The target was an HTH Crp-type domain-containing protein from Listeria. Its binding site lay along a helix and the neighbouring loops, and the binder was a nanobody (VHH). All structures and binding outcomes here came from computational prediction, not measurement.

Target sequence: MEYLDYYRILKKDKFIENMVRQELTGKKRHFQKGDRMPLEKDRILLIDRGALILCNESTFLRCFKMDDYIYAIDPQDNQIGEMALEAAEQTTLREYDAREFLNYLEQKHLLSNFFLQELGKAQKWSYRQTKRVLISAEERVISVLQELVEQFGKEIAQGIVILPKWIKIVTLAKLSGCSRNMASRSIQNLKDKDIITQENMPWQINYKALANLYN

Starting nanobody, numbered sequentially along its chain: QVQLQESGGGLVQPGGSLTLSCAASGYTFSSDIIGWFRQAPGKENEGVAAIRTLSGFTTYADSVKGRFTISRDNAKDTVYLRMNSLKPEDTAIYYCASFDKYSRVPGLASYWGQGTQVTVSS

Co-folded model of the target and the binder:
């Protein structure tokens, strides 16, 4: 089995996530939509259900879904204390002490696999952020919407996905770094092109047509 | 207080080369992306190139790919834009901009320079 095939199998099967849920005791936490918690050092969170958004005062930086880990990697980063996690919907998660979590994985000989998995996610996110600085506000809205379809889209018919109701104009504007008016115009343009086929929330999206924009 | 200062602009013939510099000062850097942008007369501001300062990862607009190279010297807190095979349509005011590591608004710069003029004429 090639190394890349092994990596893909572990990630696809949620092997580490399932094992950690069964074998390591974490503190269960429950959040209602809009609840906030600080991004704390020395903790690793694992989402069981729902969605959290990494944010600061009025901006959204990154969304996390079921089976995602959330942690602060660089304890010397002074800006971590300004960050919070906001529940986008009703959310449940498990909170682990980071040292216990990493020691457990080391004992299971899975620590390197975990870091490889998480580094891959971090690189993908970092690449998207770097590309987004060069493009227009309209292009950023489309790029963010493409990412949200990938993360949260649920296929309801061939070529059509539905997004959670919490993904709306204000969500897109905050994630895209643009005004609500700009995000609204971008969404209306997609409706005019029949890429968004539902006038009201939740949006239904022709994901192949969306994917072909700004290749 | 962050200050970005561009330099190196000027007049150059088509096919020529020019290197722009963006020097940063007054900054305790959590900034990890520096970008070059340009605005031609009567046109919208357009992104040209960006670099992540720690990893060195770069990206370019299609219109300049293969002709322009962005690079950095972290010891001098300076980012460079080397522009080769210049065309009249590259004529613009060039600005550098910085984006914080935990950008509060993705795609919006935290700080801008004042700009430097590049003119390509035959």
């Amino acid at each position: 089995m090639e190394y890349l095939d092994y990596y893909r199998i572990l990630k696809k099967d949620k092997f580490i996530e399932n094992m950690v849920r069964q074998e390591l005791t974490g503190k269960k936490r429950h959040f209602q939509k809009g609840d906030r918690m600080p991004l704390e050092k020395d903790r690793i969170l694992l989402i069981d259900r729902g969605a959290l958004i990494l944010c600061n005062e009025s901006t959204f930086l990154r969304c996390f879904k079921m089976d995602d880990y959330i942690y602060a990697i660089d304890p010397q980063d002074n800006q971590i204390g300004e960050m919070a996690l906001e529940a986008a919907e009703q959310t449940t998660l498990r909170e682990y002490d980071a040292r216990e979590f990493l020691n457990y994985l080391e004992q299971k000989h899975l620590l390197s696999n975990f870091f490889l998995q998480e580094l891959g996610k971090a690189q993908k996110w970092s690449y998207r952020q770097t590309k987004r600085v060069l493009i227009s506000a309209e292009e950023r809205v489309i790029s963010v919407l493409q990412e949200l379809v990938e993360q949260f889209g649920k296929e309801i018919a061939q070529g059509i996905v539905i997004l959670p109701k919490w993904i709306k104009i204000v969500t897109l504007a905050k994630l895209s770094g643009c005004s609500r008016n700009m995000a609204s115009r971008s969404i209306q343009n997609l409706k005019d092109k029949d890429i968004i086929t539902q006038e009201n929330m939740p949006w239904q999206i022709n994901y192949k047509a969306l994917a072909n924009l700004y290749n | 207080q962050v200050q970005l200062q561009e330099s190196g602009g000027g007049l150059v013939q088509p096919g020529g080369s020019l290197t722009l510099s963006c020097a940063a000062s007054g900054y305790t850097f959590s900034s990890d992306i520096i970008g070059w942008f340009r605005q031609a007369p009567g046109k919208e501001n357009e992104g040209v190139a960006a670099i992540r300062t720690l990893s060195g990862f770069t990206t370019y607009a299609d219109s300049v790919k293969g002709r322009f190279t962005i690079s950095r010297d972290n010891a001098k807190d300076t980012v460079y834009l080397r522009m080769n095979s210049l065309k009249p349509e590259d004529t613009a005011i060039y600005y550098c901009a910085s984006f914080d590591k935990y950008s509060r608004v993705p795609g919006l710069a935290s700080y801008w320079g004042q700009g430097t003029q590049v003119t390509v004429s035959s």

At the start, the nanobody covered the target helix from Ser126 to Leu134, while its CDR3 also reached an acidic target loop bearing Asp74 and Asp77. Every change below was made in the binder.

## Step 1: p.Arg52Ser + p.Gly107Glu

In CDR2, Arg52 had hydrogen-bonded to target Ser126 and rested against Thr130; in CDR3, Gly107 had only grazed target Arg140. Following these changes, the binder was predicted to bind more tightly and became the current lead. Ser52 kept the hydrogen bond, binder Ser55 added another to Ser126, and Glu107 formed a salt bridge with Arg140. That charge pair plausibly helped, though neither change was tested alone.

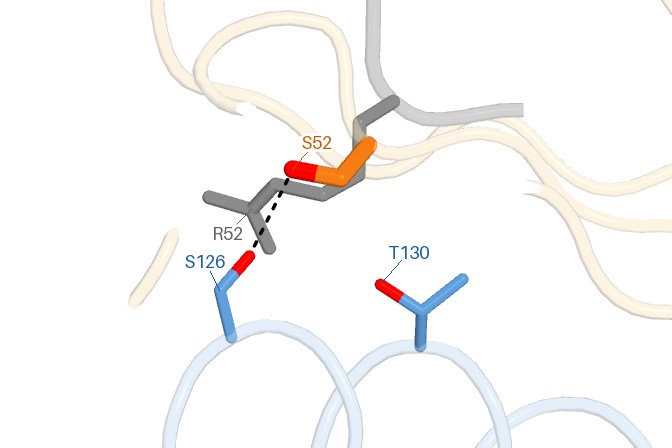
Binder change p.Arg52Ser, with the old side chain gray, the new one orange, and target Ser126 and Thr130 blue. Dashes in these pictures mark polar contacts in a single prediction; the description keeps to bonds found in a majority of the models.

## Step 2: p.Phe57Gln + p.Asp100Val

Phe57 in CDR2 had lain against target Gln123, Ser126 and Tyr127, and Asp100 in CDR3 had hydrogen-bonded to target Gln79. The binder carrying both changes underperformed the current lead in predicted binding. Gln57 retained only Tyr127, bonding to its backbone, and Val100 made no steady contact. Reduced packing or the lost Gln79 bond could have been responsible.

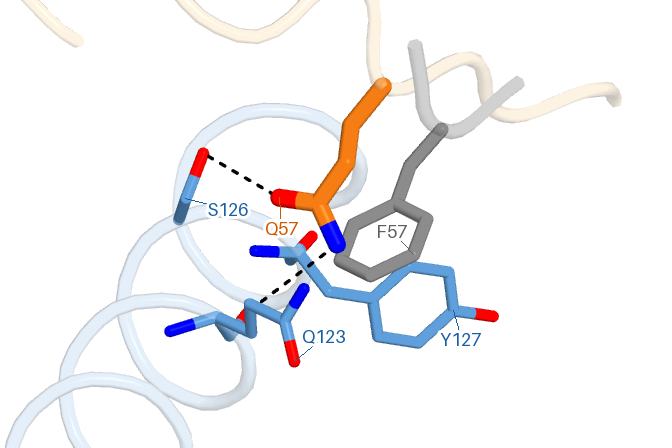
Change p.Phe57Gln beside target Gln123, Ser126 and Tyr127.

## Step 3: p.Phe57Asn + p.Glu107Lys

Binder Phe57 had covered the helix around target Tyr127, while Glu107 had paired with target Arg140. Following these changes, modelled binding was reduced. Asn57 only skimmed the helix, and Lys107 lost the salt bridge, brushing target Gly177 and Cys178 instead. A positive charge probably suited the surroundings of Arg140 poorly, but the lost packing may also have counted.

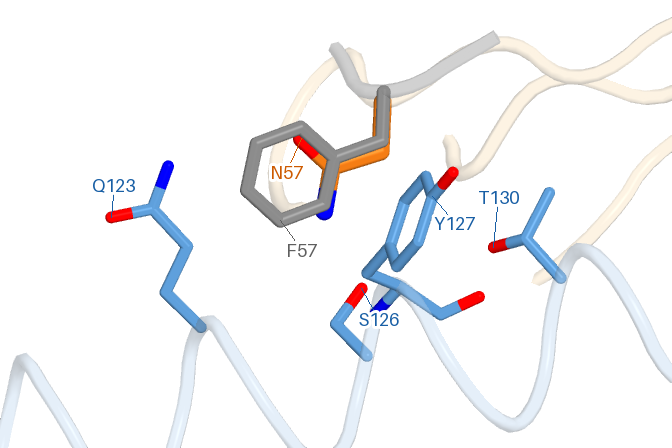
Change p.Phe57Asn with target Gln123, Ser126, Tyr127 and Thr130.

## Step 4: p.Ala50Asp + p.Ile51Tyr + p.Asp100His + p.Lys101Leu

In CDR2, Ala50 had sat against target Leu134 and Ile51 had grazed Thr130. In CDR3, Asp100 had bonded to target Gln79 and Lys101 had paired with Asp77. After these changes, the binder was expected to bind far less tightly. No reliable pose emerged, so the new contacts were unknown. Placing a charge against leucine and removing a salt bridge were both plausible costs.

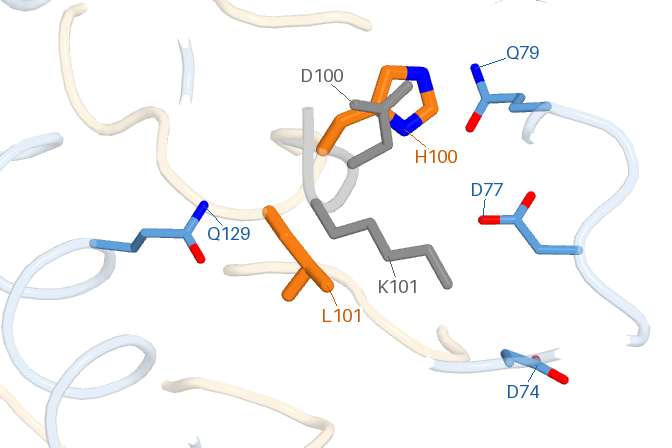
Changes p.Lys101Leu + p.Asp100His, laid onto the earlier design's pose, with target Asp74, Asp77, Gln79 and Gln129.

## Step 5: p.Tyr102Gln + p.Arg104Leu

Tyr102 in CDR3 had hydrogen-bonded to target Asp77 and contacted Leu61, Gln79 and Met83. Binder Arg104 had bonded to the backbone of target Phe60, Leu61 and Leu175, close to the like-charged Arg132. This variant fell short of the current lead in computed binding. Gln102 kept only Leu61 and Met83, while Leu104 lay against target Trp125 and Gln129. Losing hydrogen bonds at both positions likely outweighed any relief from repulsion.

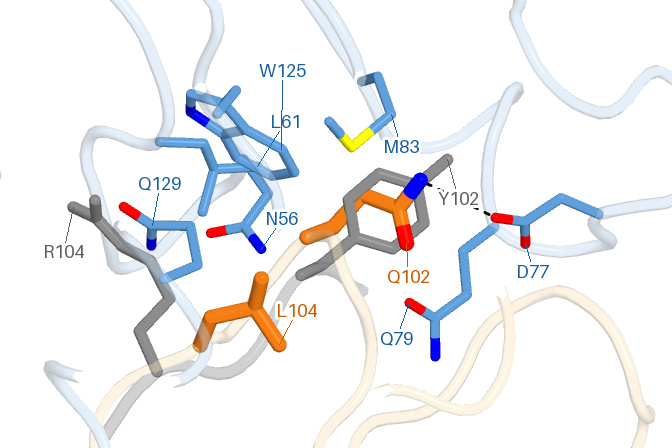
Changes p.Tyr102Gln + p.Arg104Leu among target Leu61, Asp77, Gln79, Met83, Trp125 and Gln129.

## Step 6: p.Ser52Asn + p.Phe57Thr

Binder Ser52 had bonded to target Ser126, and Phe57 had spanned target Gln123, Ser126 and Tyr127. Following these changes, predicted binding was enhanced, and this design became the current lead. Asn52 and Thr57 both hydrogen-bonded to Ser126, with Thr57 still against Tyr127. Binder Thr59 left target Leu134 but gained Tyr127 and a bond to the Thr130 backbone. Together, the changes seemed to give CDR2 a richer polar network along the helix.

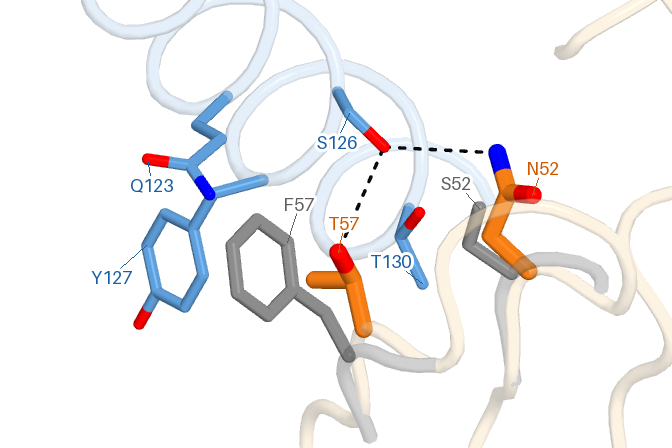
Changes p.Phe57Thr + p.Ser52Asn with target Gln123, Ser126, Tyr127 and Thr130.

## Step 7: p.Ser31Asn + p.Arg104Asn

Ser31 in CDR1 had lacked a steady contact, and binder Arg104 by now rested on target Trp125 and Gln129. With both replaced, the binder was predicted to bind about as tightly as the current lead, which was retained. Asn31 brushed target Asp74, and Asn104 bonded to target Arg132 and the Gln129 backbone. The new bonds may merely have offset lost packing.

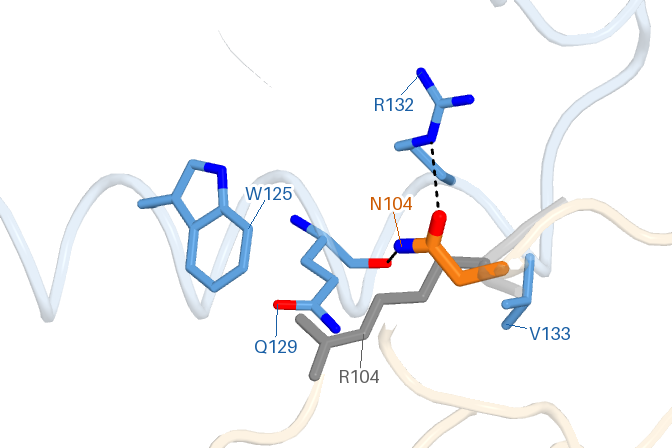
Change p.Arg104Asn near target Trp125, Gln129, Arg132 and Val133.

## Step 8: p.Thr59Ile + p.Lys101Gly

Thr59 in CDR2 had touched target Tyr127, Thr130 and Lys131 and bonded to the Thr130 backbone; binder Lys101 had paired with target Asp77. The binder carrying these changes trailed the current lead in modelled binding. Ile59 added contact with target Leu134 but lacked a hydroxyl for the bond, and Gly101 held nothing steadily. Extra packing apparently could not replace two polar interactions.

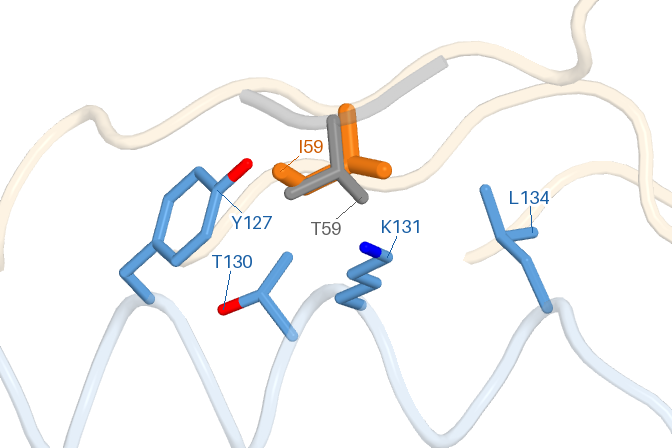
Change p.Thr59Ile beside target Tyr127, Thr130, Lys131 and Leu134.

## Step 9: p.Ile33Tyr + p.Ala50Pro

Ile33 in CDR1 had nestled against target Gln129, Thr130 and Val133, and binder Ala50 against target Leu134. Following these changes, computed binding was greatly reduced. The binder could not be placed with confidence. Tyrosine may have crowded the helix, and proline may have distorted the binder's strand.

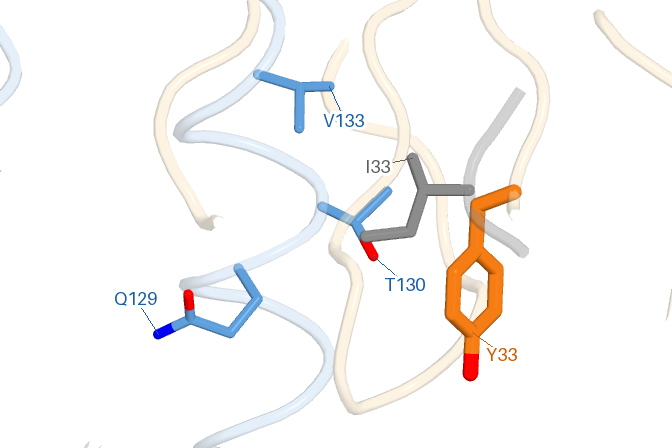
Change p.Ile33Tyr, laid onto the earlier design's pose, with target Gln129, Thr130 and Val133.

## Step 10: p.Ile33Tyr + p.Glu107Arg

Binder Ile33 had fitted against the helix around target Thr130, and Glu107 had paired with target Arg140. After these changes, the binder was predicted to bind far less tightly, again without a dependable pose. The repeat cast suspicion on Tyr33 without isolating it, since Arg107 could also have repelled Arg140.

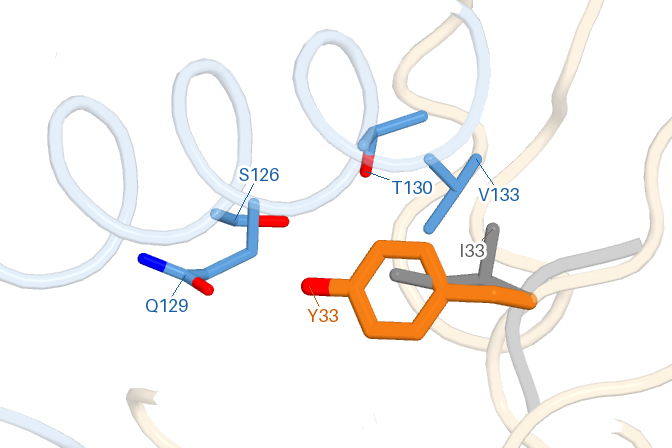
Change p.Ile33Tyr, overlaid on the earlier design's pose, with target Ser126, Gln129, Thr130 and Val133.

## Step 11: p.Ala50Ser + p.Thr57His

Binder Ala50 had contacted target Leu134, while Thr57 had bonded to target Ser126 and leaned on Tyr127. This variant underperformed the current lead in predicted binding by a wide margin. Ser50 kept Leu134 and bonded to the backbone of target Thr130; His57 touched both former partners but lost its hydrogen bond. These contacts did not explain so large a drop, although a buried hydroxyl or a bulky ring might have contributed.

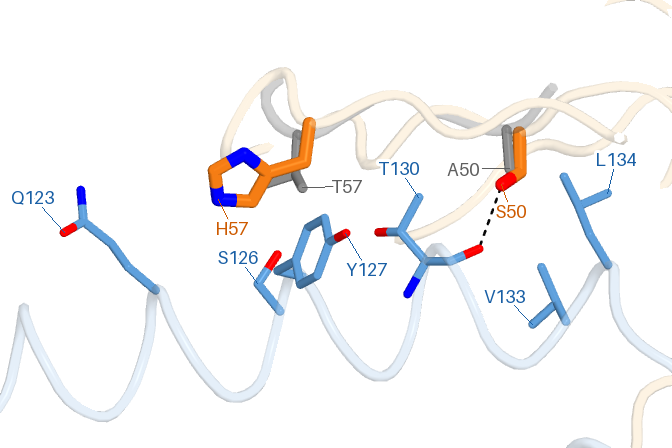
Changes p.Thr57His + p.Ala50Ser along target Ser126, Tyr127, Thr130 and Leu134.

## Step 12: p.Ile51Ser + p.Thr59Asp

Binder Ile51 had grazed target Thr130, whereas Thr59 had both packed against and bonded to the target helix. Following these changes, modelled binding was weakened. Ser51 remained marginal, Asp59 only skimmed the helix, and binder Ile33 lost its contact with Thr130. Aspartate probably could not reproduce threonine's donor and methyl groups, though Ser51 may also have loosened the nanobody's own packing.

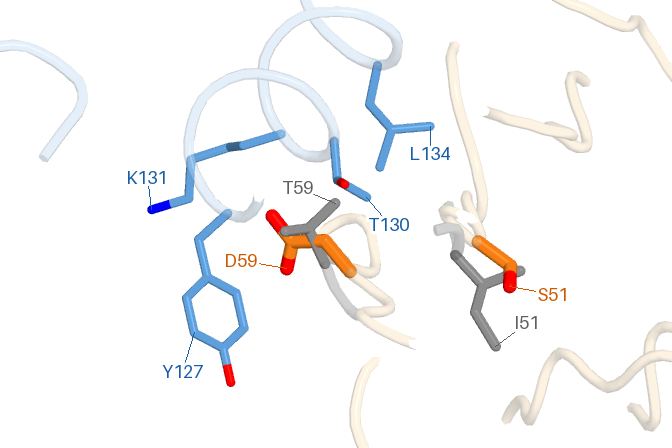
Changes p.Thr59Asp + p.Ile51Ser with target Tyr127, Thr130, Lys131 and Leu134.

## Step 13: p.Thr57Val + p.Arg104Asn

Binder Thr57 had bonded to target Ser126 and touched Tyr127, and Arg104 had lain on target Trp125 and Gln129. After these changes, the binder was expected to bind about as tightly as the current lead, which stayed in place. Val57 packed against Ser126 and Tyr127, while Asn104 bonded to target Gln129 and Arg132. Valine resembles threonine in shape, suggesting that a compact, branched side chain mattered more at position 57 than the hydroxyl.

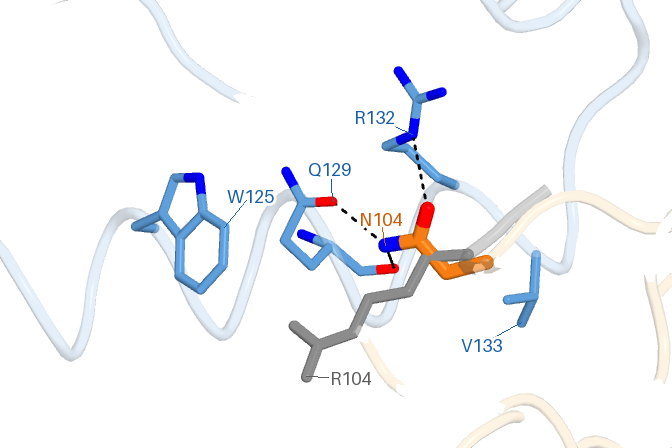
Change p.Arg104Asn with target Trp125, Gln129, Arg132 and Val133.

## Step 14: p.Ile51Leu + p.Phe99Arg

Binder Ile51 had scarcely reached target Thr130, and Phe99 in CDR3 had rested on target Val133. The binder carrying both changes fell behind the current lead in computed binding. The replacements kept those contacts, but binder Arg104 and Val105 lost their packing against target Gln129 and Arg140, respectively. A charge beside the nonpolar Val133 may have unsettled CDR3, although an effect of Leu51 could not be excluded.

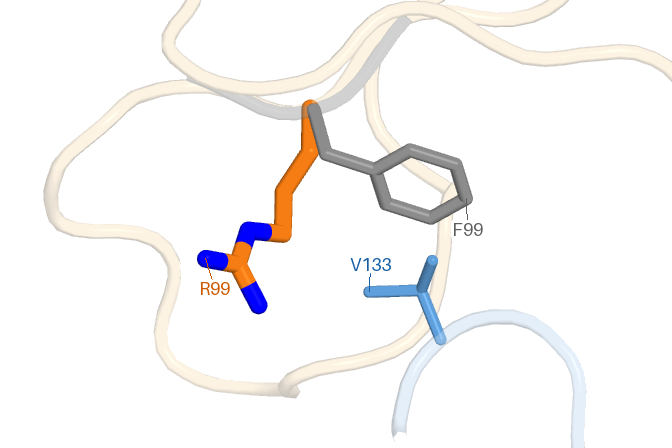
Change p.Phe99Arg next to target Val133.

## Step 15: p.Leu54Phe + p.Asp100Ser + p.Lys101Arg + p.Arg104Asn

Leu54 in CDR2 had made no steady contact. In CDR3, Asp100 by now only brushed target Gln79, Lys101 paired with target Asp77, and Arg104 lay on target Trp125 and Gln129. Following these changes, predicted binding was enhanced, and all four were kept.

Phe54 still had no steady partner, but Ser100 hydrogen-bonded to Gln79. Arg101 kept the salt bridge and bonded through its backbone to Gln129, while Asn104 bonded to the backbone of target Phe60 and Leu175. The gain probably reflected this combined network, since Asn104 had twice appeared in variants that merely tied.

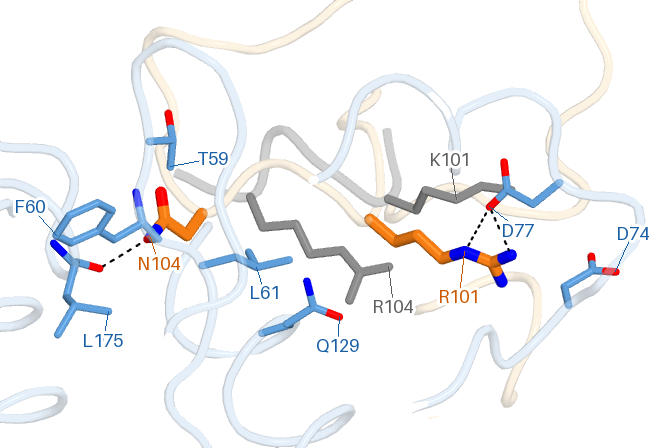
Changes p.Arg104Asn + p.Lys101Arg among target Phe60, Leu61, Asp74, Asp77, Gln129 and Leu175.

## The resulting design

Step 15 gave the best design overall, building on steps 1 and 6. Its predicted binding was far better than the starting nanobody's, and its interface was modelled with confidence.

Final sequence: QVQLQESGGGLVQPGGSLTLSCAASGYTFSSDIIGWFRQAPGKENEGVAAINTFSGTTTYADSVKGRFTISRDNAKDTVYLRMNSLKPEDTAIYYCASFSRYSNVPELASYWGQGTQVTVSS

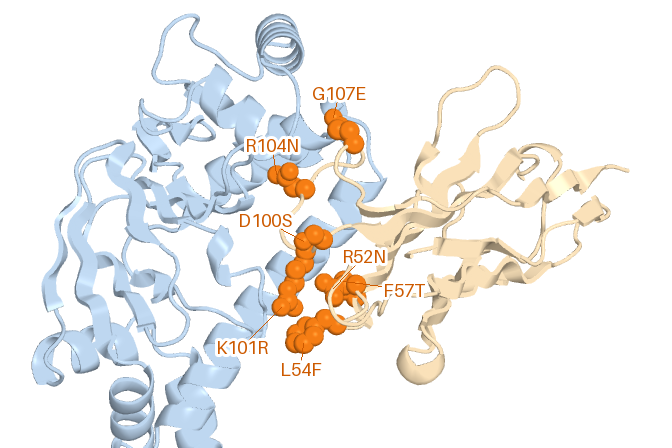
The whole final complex, with the target pale blue, the binder pale orange, and side chains that differ from the start as orange spheres.

## What the predictions favored

Around target Val133 and Leu134, the predictions favored a nonpolar surface of binder Ile33, Phe37, Ala50 and Phe99. Along target Ser126 to Lys131, they favored compact, neutral hydrogen-bonding side chains: binder Asn52, Ser55, Thr57 and Thr59, with valine apparently tolerated at 57. In CDR3, they favored a positive residue at 101 and tyrosine at 102 facing target Asp77, glutamate at 107 facing target Arg140, and small polar residues at 100 and 104.

Changes always came in groups, so lessons about single positions remained inferences. With that limit, the predictions argued against a bulky ring at binder position 33, polar residues or proline at 50, amides or histidine at 57, and a positive charge at 99 or 107. They also disfavored giving up the polar interactions at 59, 101 and 102.